The surface this nanobody covers on the Verrucomicrobiales ribonuclease VapC is made up of the target's C-terminal loop, parts of the neighbouring helices, a strand and the N-terminus. Structures and mutation effects alike come from computation, not from experiment.

Target sequence: MSFKILPDTSAWISFFRDATDETGLKLRKLIELEADIYLCGPIVTEVLQGIRHDKDYKKILKLFELPDYFVMDCEVYEYAAEIYRGCRAKGFTIRSTMDCLIAATAITQDAHLLHQDRDYESIARVFPLKIW

Starting nanobody: DVQLVESGGGLVQPGGSLRLSCAASGDTSSINSMGWYRQAPGKQRELVATISIEGNTRYADSVKGRFTISRDNAKNTVYLQMNSLRPEDTAVYYCNAYSYIRGDGPVEYWGQGTLVTVSS

Predicted starting complex, target first:
Amino acid sequence: MSFKILPDTSAWISFFRDATDETGLKLRKLIELEADIYLCGPIVTEVLQGIRHDKDYKKILKLFELPDYFVMDCEVYEYAAEIYRGCRAKGFTIRSTMDCLIAATAITQDAHLLHQDRDYESIARVFPLKIW
Amino acid sequence: DVQLVESGGGLVQPGGSLRLSCAASGDTSSINSMGWYRQAPGKQRELVATISIEGNTRYADSVKGRFTISRDNAKNTVYLQMNSLRPEDTAVYYCNAYSYIRGDGPVEYWGQGTLVTVSS
């Protein structure tokens, strides 16, 4: 069965740096296996805004034309708020609104999230987020 | 380590109801969430509903308001109550369990599937 994979910002950064951390190696393997990789707006913005050189920026922008994108709607925005509130009620403070948006998207689209952020592990304890 | 056994499928008329059950056995303590997927002939398997260990649920748009997922933690069993069934709900329904252990990565478990046919 083919899984939808949503690599978060840190996974892409690790991959583009050829880093040897676990997350970067997982993303490299998924790309080599031609896994069903998706993007979403917040991830694209966060990756692109961190690129200093115009040549690298244009190369990555072109690369980001290949995957399909998950589109967010009002229901996803509301669900992201539910995620924040539900986690807080269980004693987990999620420090980034972007993390809640990305998690809501992954759950709604039945995607596995590839990440390096412990906040996503907290979300997965409370909500049906699947981590890769 | 985890075995999933579905039951409750069958033939039903449009507008009818069915209740699916999925019993989990084995090393169930690491399960974070469970869910139901379905696959119609010639189509990809798609998510129908999920429920976390804490009881938080999410539904595919196509089944919202008609299907309800619930969990009996004492029995390690999830249920899918399917109301107002339509011919397009015809599919093999699969139970899924997701387990995550930090450092070991994710593990997913699948049942054998139970057939639901909605037909006049």

Residues are numbered sequentially along each chain, not by an antibody scheme. Mutations are always in the binder, and each design is compared with the baseline, the best design up to that point.

In the model, p.Tyr98Arg seems to diminish affinity sharply. The CDR3 tyrosine lies against the target's Lys130 and Ile131 and hydrogen-bonds to the Ile131 backbone, whereas the arginine variant cannot be placed reliably on the target. Trading a flat ring for a flexible cation beside a lysine probably costs packing and adds repulsion.

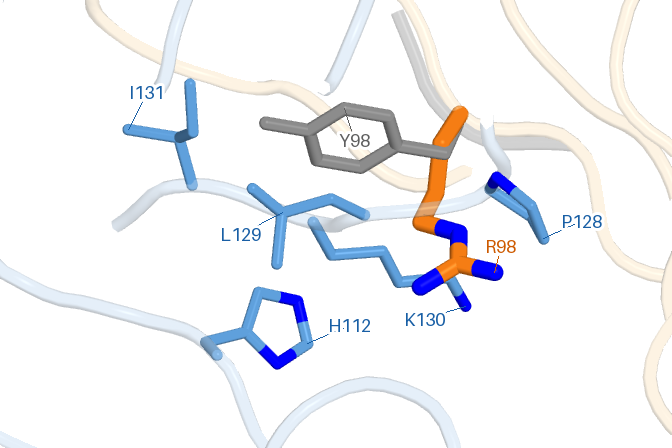
p.Tyr98Arg overlaid on the baseline pose near the target's Lys130 and Ile131, with the old side chain gray, the new one orange and target residues blue. Only one of the repeated predictions is pictured each time, with dashes for its possible hydrogen bonds; the text goes by what most predictions agree on, which may be fewer bonds.

Applied to this binder, p.Asn96Asp yields a far looser predicted binder. Asn96 in CDR3 hydrogen-bonds to the target's Lys130. Aspartate might seem a natural partner for that lysine, yet no dependable binding geometry emerges. The binder's Glu108 already pairs with Lys130, so another carboxylate may crowd the site with negative charge.

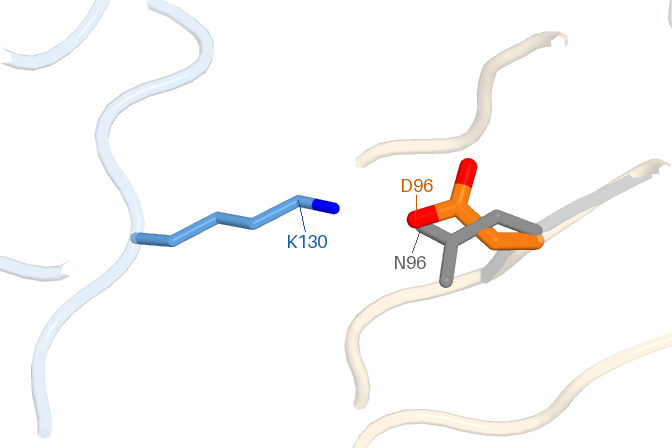
p.Asn96Asp overlaid on the baseline pose beside the target's Lys130.

If p.Asn56Phe is applied, binding is expected to go up substantially. The CDR2 asparagine hydrogen-bonds to the backbone of the target's Val126 and touches Phe127. Phenylalanine gives up that bond but packs against Gly86, Val126 and Phe127, a nonpolar patch that plausibly suits a ring better than an amide. Nearby, the binder's Thr57 gains a backbone hydrogen bond to the target's Tyr79, and its Glu54 and Arg58 add packing, although Tyr98 loses some against Ile131. This design becomes the baseline.

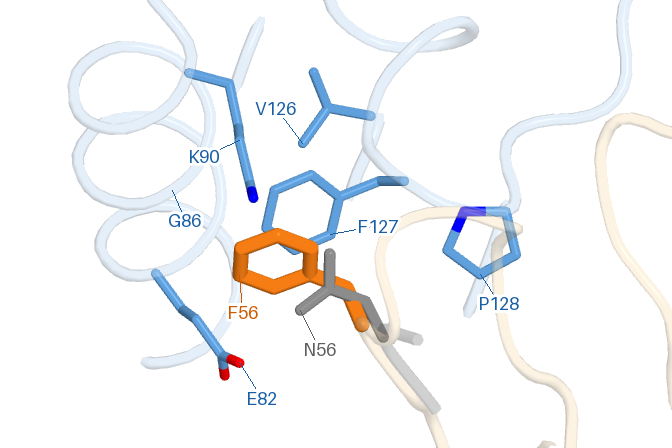
p.Asn56Phe among the target's Gly86, Val126 and Phe127.

The p.Phe56Tyr/p.Arg102Glu/p.Val107Thr variant's modelled engagement with the target likely remains steady. Tyr56 keeps the phenylalanine's contacts and also reaches the target's Glu82. In CDR3, Arg102 only grazes the target's Glu121, while Glu102 lies against it, like charge beside like. Position 107 has no lasting contact either way. The effects may be small or may cancel, and none of these mutations is kept.

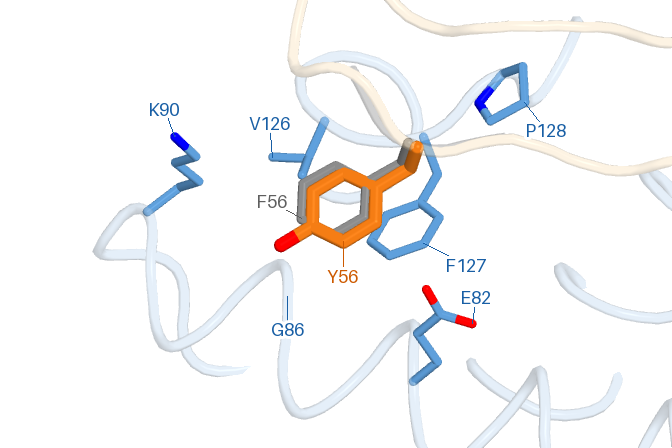
p.Phe56Tyr with the target's Glu82, Gly86, Val126 and Phe127.

Introduced into the baseline, p.Ser33Asp is predicted to be highly detrimental to binding. Ser33 in CDR1 rests on the target's Pro128, and with aspartate the position of the binder becomes uncertain. A proline ring offers nothing to offset a buried charge, which may be the difficulty.

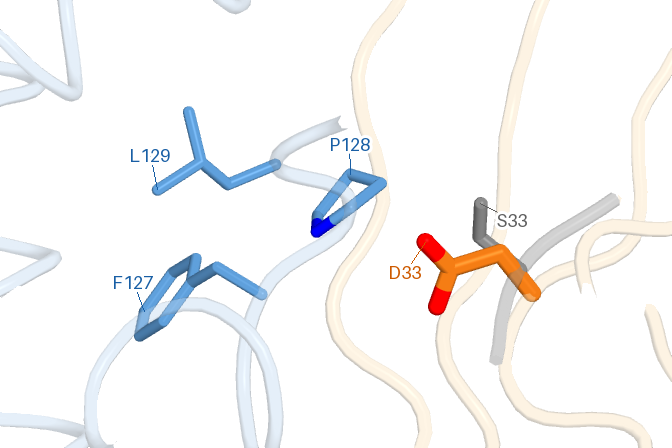
p.Ser33Asp near the target's Phe127, Pro128 and Leu129.

The mutation p.Glu108Asp seems to diminish computed affinity. Both acids at this CDR3 position touch the target's Phe3, hydrogen-bond to His112 and form a salt bridge with Lys130. The shorter aspartate no longer packs against Lys130, which may account for the decline. The baseline keeps glutamate.

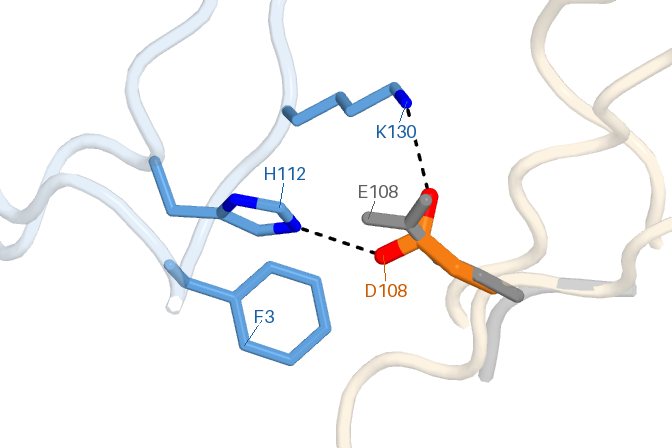
p.Glu108Asp with the target's Phe3, His112 and Lys130.

Applied together, p.Ile53Ser/p.Arg58Phe/p.Glu108Asp yield a tighter predicted binder. In CDR2, position 53 only brushes the target's Arg125 before and after. Phe58 drops the arginine's hydrogen bond to the target's Thr108, keeps its packing on Tyr79, Ile107 and Thr108, and extends to Glu75. Asp108 again loses packing on Lys130. Elsewhere, the binder's Phe56 gains contact with Lys90, and its Tyr98 with His112 and Ile131. Since p.Glu108Asp alone is unfavorable, the gain probably comes from CDR2, perhaps from a ring suiting this largely hydrophobic patch, but neither mutation there is tested alone. All three enter the baseline.

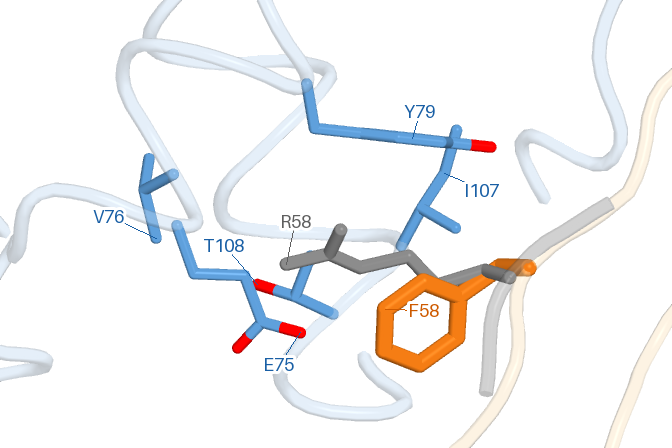
p.Arg58Phe against the target's Glu75, Tyr79, Ile107 and Thr108.

If p.Glu54Asn/p.Phe56Ile/p.Phe58Tyr is applied, modelled binding goes down steeply. Asn54 exchanges a salt bridge with the target's Lys90, and packing on Lys90 and Val126, for a hydrogen bond to the Arg125 backbone. Ile56 still touches Val126 and Phe127 but falls short of Gly86 and Lys90. Tyr58 retains its packing and adds a hydrogen bond to Glu75. The binder's Thr57 also lets go of Tyr79, and its Tyr98 of His112. Losing hold of the helix bearing Gly86 and Lys90 is a plausible cause, though the mutations cannot be judged separately. The baseline stands.

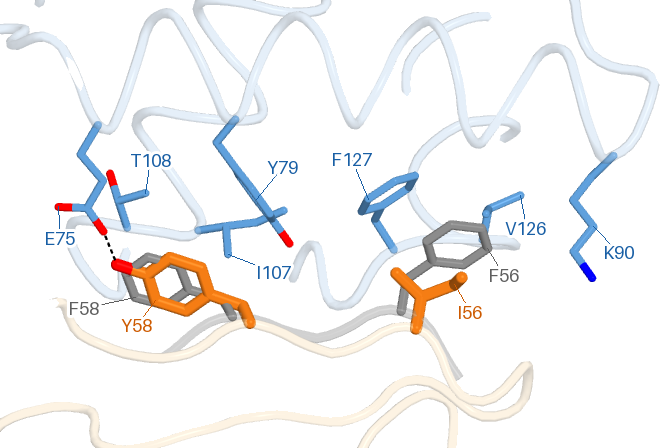
p.Phe56Ile and p.Phe58Tyr with the target's Glu75, Tyr79, Lys90, Val126 and Phe127.

The p.Ser30Asn variant's predicted engagement likely stays where it is. Neither side chain at this CDR1 position makes sustained contact with the target, consistent with a polar swap outside the interface. Serine is retained.

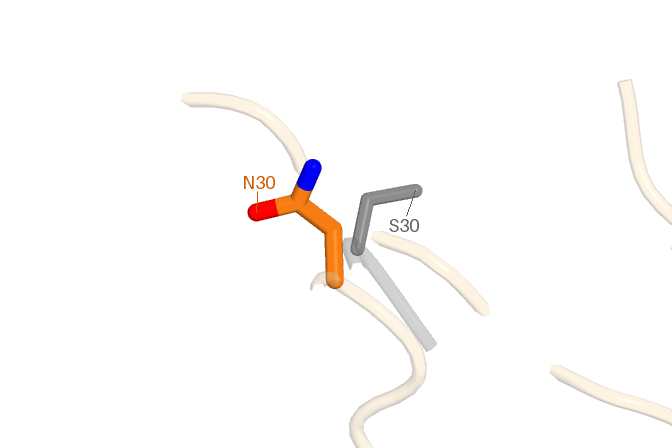
p.Ser30Asn, with no target residue close enough to draw.

Applied to this binder, p.Gly105Ile is predicted to be beneficial for binding. Neither residue stays in touch with the target, so direct contacts do not explain the gain. The binder's Tyr100 acquires a hydrogen bond to the target's Glu121, while Tyr98 loses packing on His112 and Asp108 on Phe3. Replacing a flexible glycine may reshape or stiffen CDR3. The mutation joins the baseline.

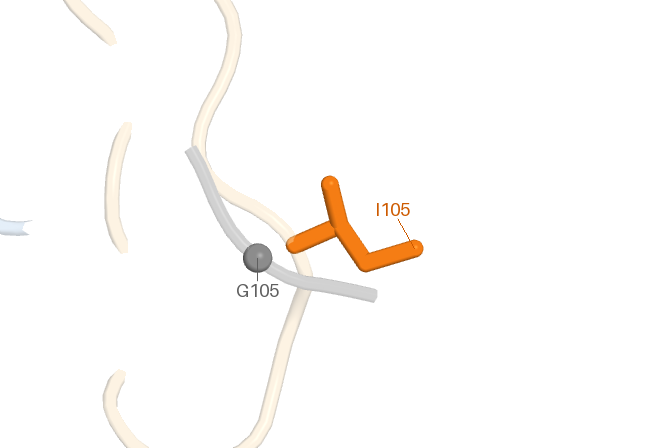
p.Gly105Ile, with no target residue within drawing range.

Computationally, p.Pro106Glu seems to weaken affinity severely. Pro106 in CDR3 sits against the target's Trp132, and the glutamate variant has no trustworthy bound arrangement. Proline both restrains the backbone and offers a nonpolar ring to the tryptophan, and glutamate presumably replaces neither function.

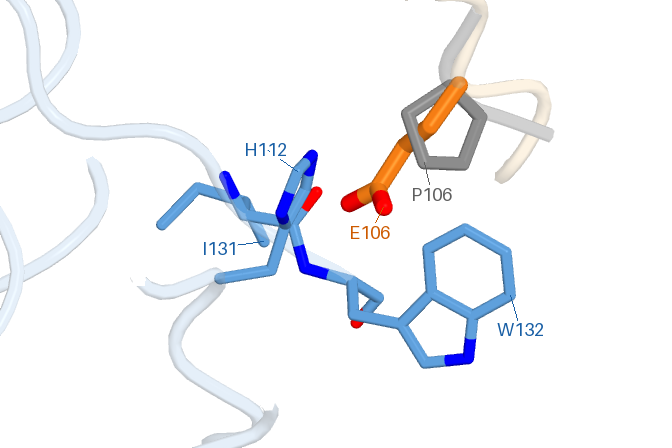
p.Pro106Glu overlaid on the baseline pose near the target's His112, Ile131 and Trp132.

At the same position, p.Pro106Leu yields what is expected to be a much looser binder. The model again cannot settle on a complex to replace the one with proline on Trp132. Because leucine is nonpolar, hydrophobicity alone appears insufficient, and proline's compact shape or backbone constraint is the likelier requirement.

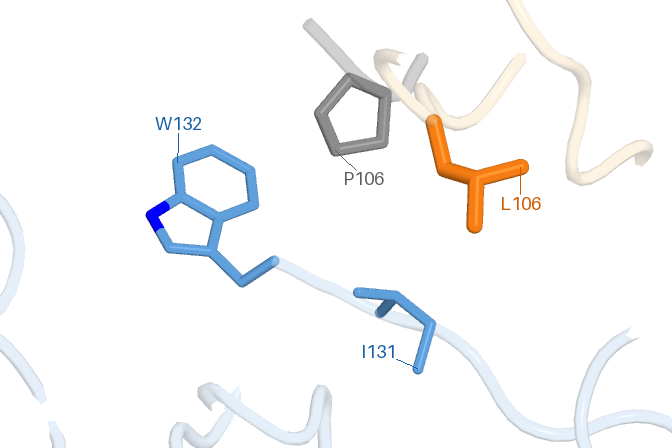
p.Pro106Leu overlaid on the baseline pose beside the target's Ile131 and Trp132.

If p.Thr57Ser is applied, binding is predicted to stay flat. This CDR2 residue bonds to the target's Tyr79 through its backbone, which serine does equally well. The framework residues Arg45 and Trp110 lose contact with the target's Met1 at no evident cost. Threonine stays in the baseline.

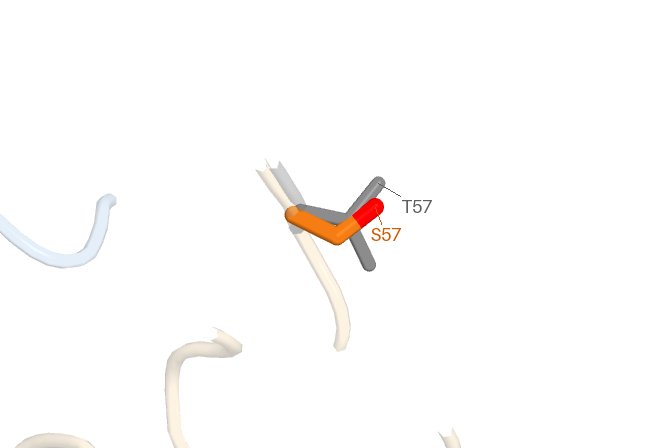
p.Thr57Ser, shown without target residues.

The p.Thr50Tyr variant's engagement likely fades markedly, according to the model. Thr50 in CDR2 packs on the target's Pro128. Tyrosine keeps that contact and adds packing and a hydrogen bond with Lys130, so the new contacts do not explain the decline. Arg45 and Trp110 again leave Met1, but that also happens with p.Thr57Ser. The large ring may simply crowd a site suited to a small residue.

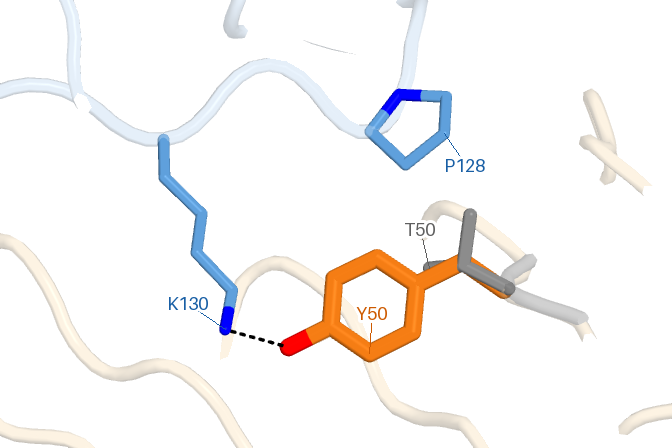
p.Thr50Tyr between the target's Pro128 and Lys130.

Made in the baseline, p.Asp108Tyr is predicted to be strongly detrimental. Tyrosine keeps the hydrogen bond to the target's His112 and packs on Phe3, His112 and Lys130, but cannot form the salt bridge with Lys130. The binder's Asn96 also loses its bond to that lysine, and Tyr98 its packing on Ile131. Added bulk apparently cannot substitute for the charge pair.

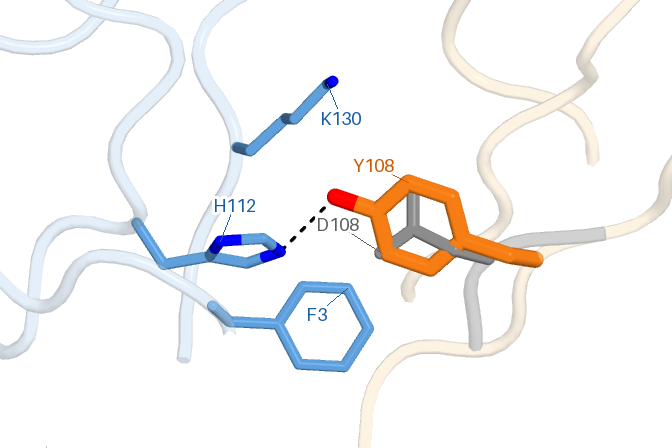
p.Asp108Tyr with the target's Phe3, His112 and Lys130.

The best design overall carries p.Ile53Ser/p.Asn56Phe/p.Arg58Phe/p.Gly105Ile/p.Glu108Asp. It has a confidently modelled interface and is predicted to bind far better than the starting nanobody.

Final nanobody: DVQLVESGGGLVQPGGSLRLSCAASGDTSSINSMGWYRQAPGKQRELVATISSEGFTFYADSVKGRFTISRDNAKNTVYLQMNSLRPEDTAVYYCNAYSYIRGDIPVDYWGQGTLVTVSS

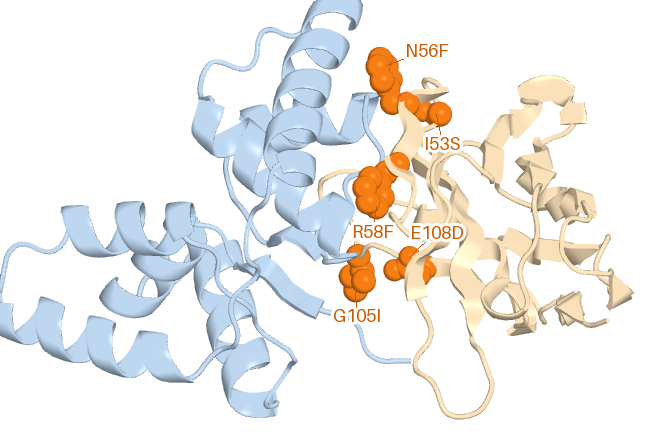
The whole final complex, with the target pale blue, the binder pale orange and side chains that differ from the start as orange spheres.

The predictions favor a binder that lays aromatic rings on the target's helices while preserving its fit to the C-terminal loop. Binder position 56 does best with a ring over the target's Gly86, Val126 and Phe127. Phenylalanine at 58, on Tyr79, Ile107 and Thr108, and glutamate at 54, paired with Lys90, also appear suitable, though the evidence for both comes from combined mutations. Around the target's Lys130, the predictions favor neutral Asn96, aromatic Tyr98 and an acid at 108, where glutamate beats aspartate in the only direct comparison. The target's Pro128 suits small uncharged residues at binder positions 33 and 50, and its Trp132 suits proline at 106. Isoleucine is preferred to glycine at 105, apparently indirectly, while positions 30 and 57 tolerate conservative swaps. The changes to avoid are new charge at 33, 96 or 98, bulk at 50, and loss of the proline at 106 or the acid at 108.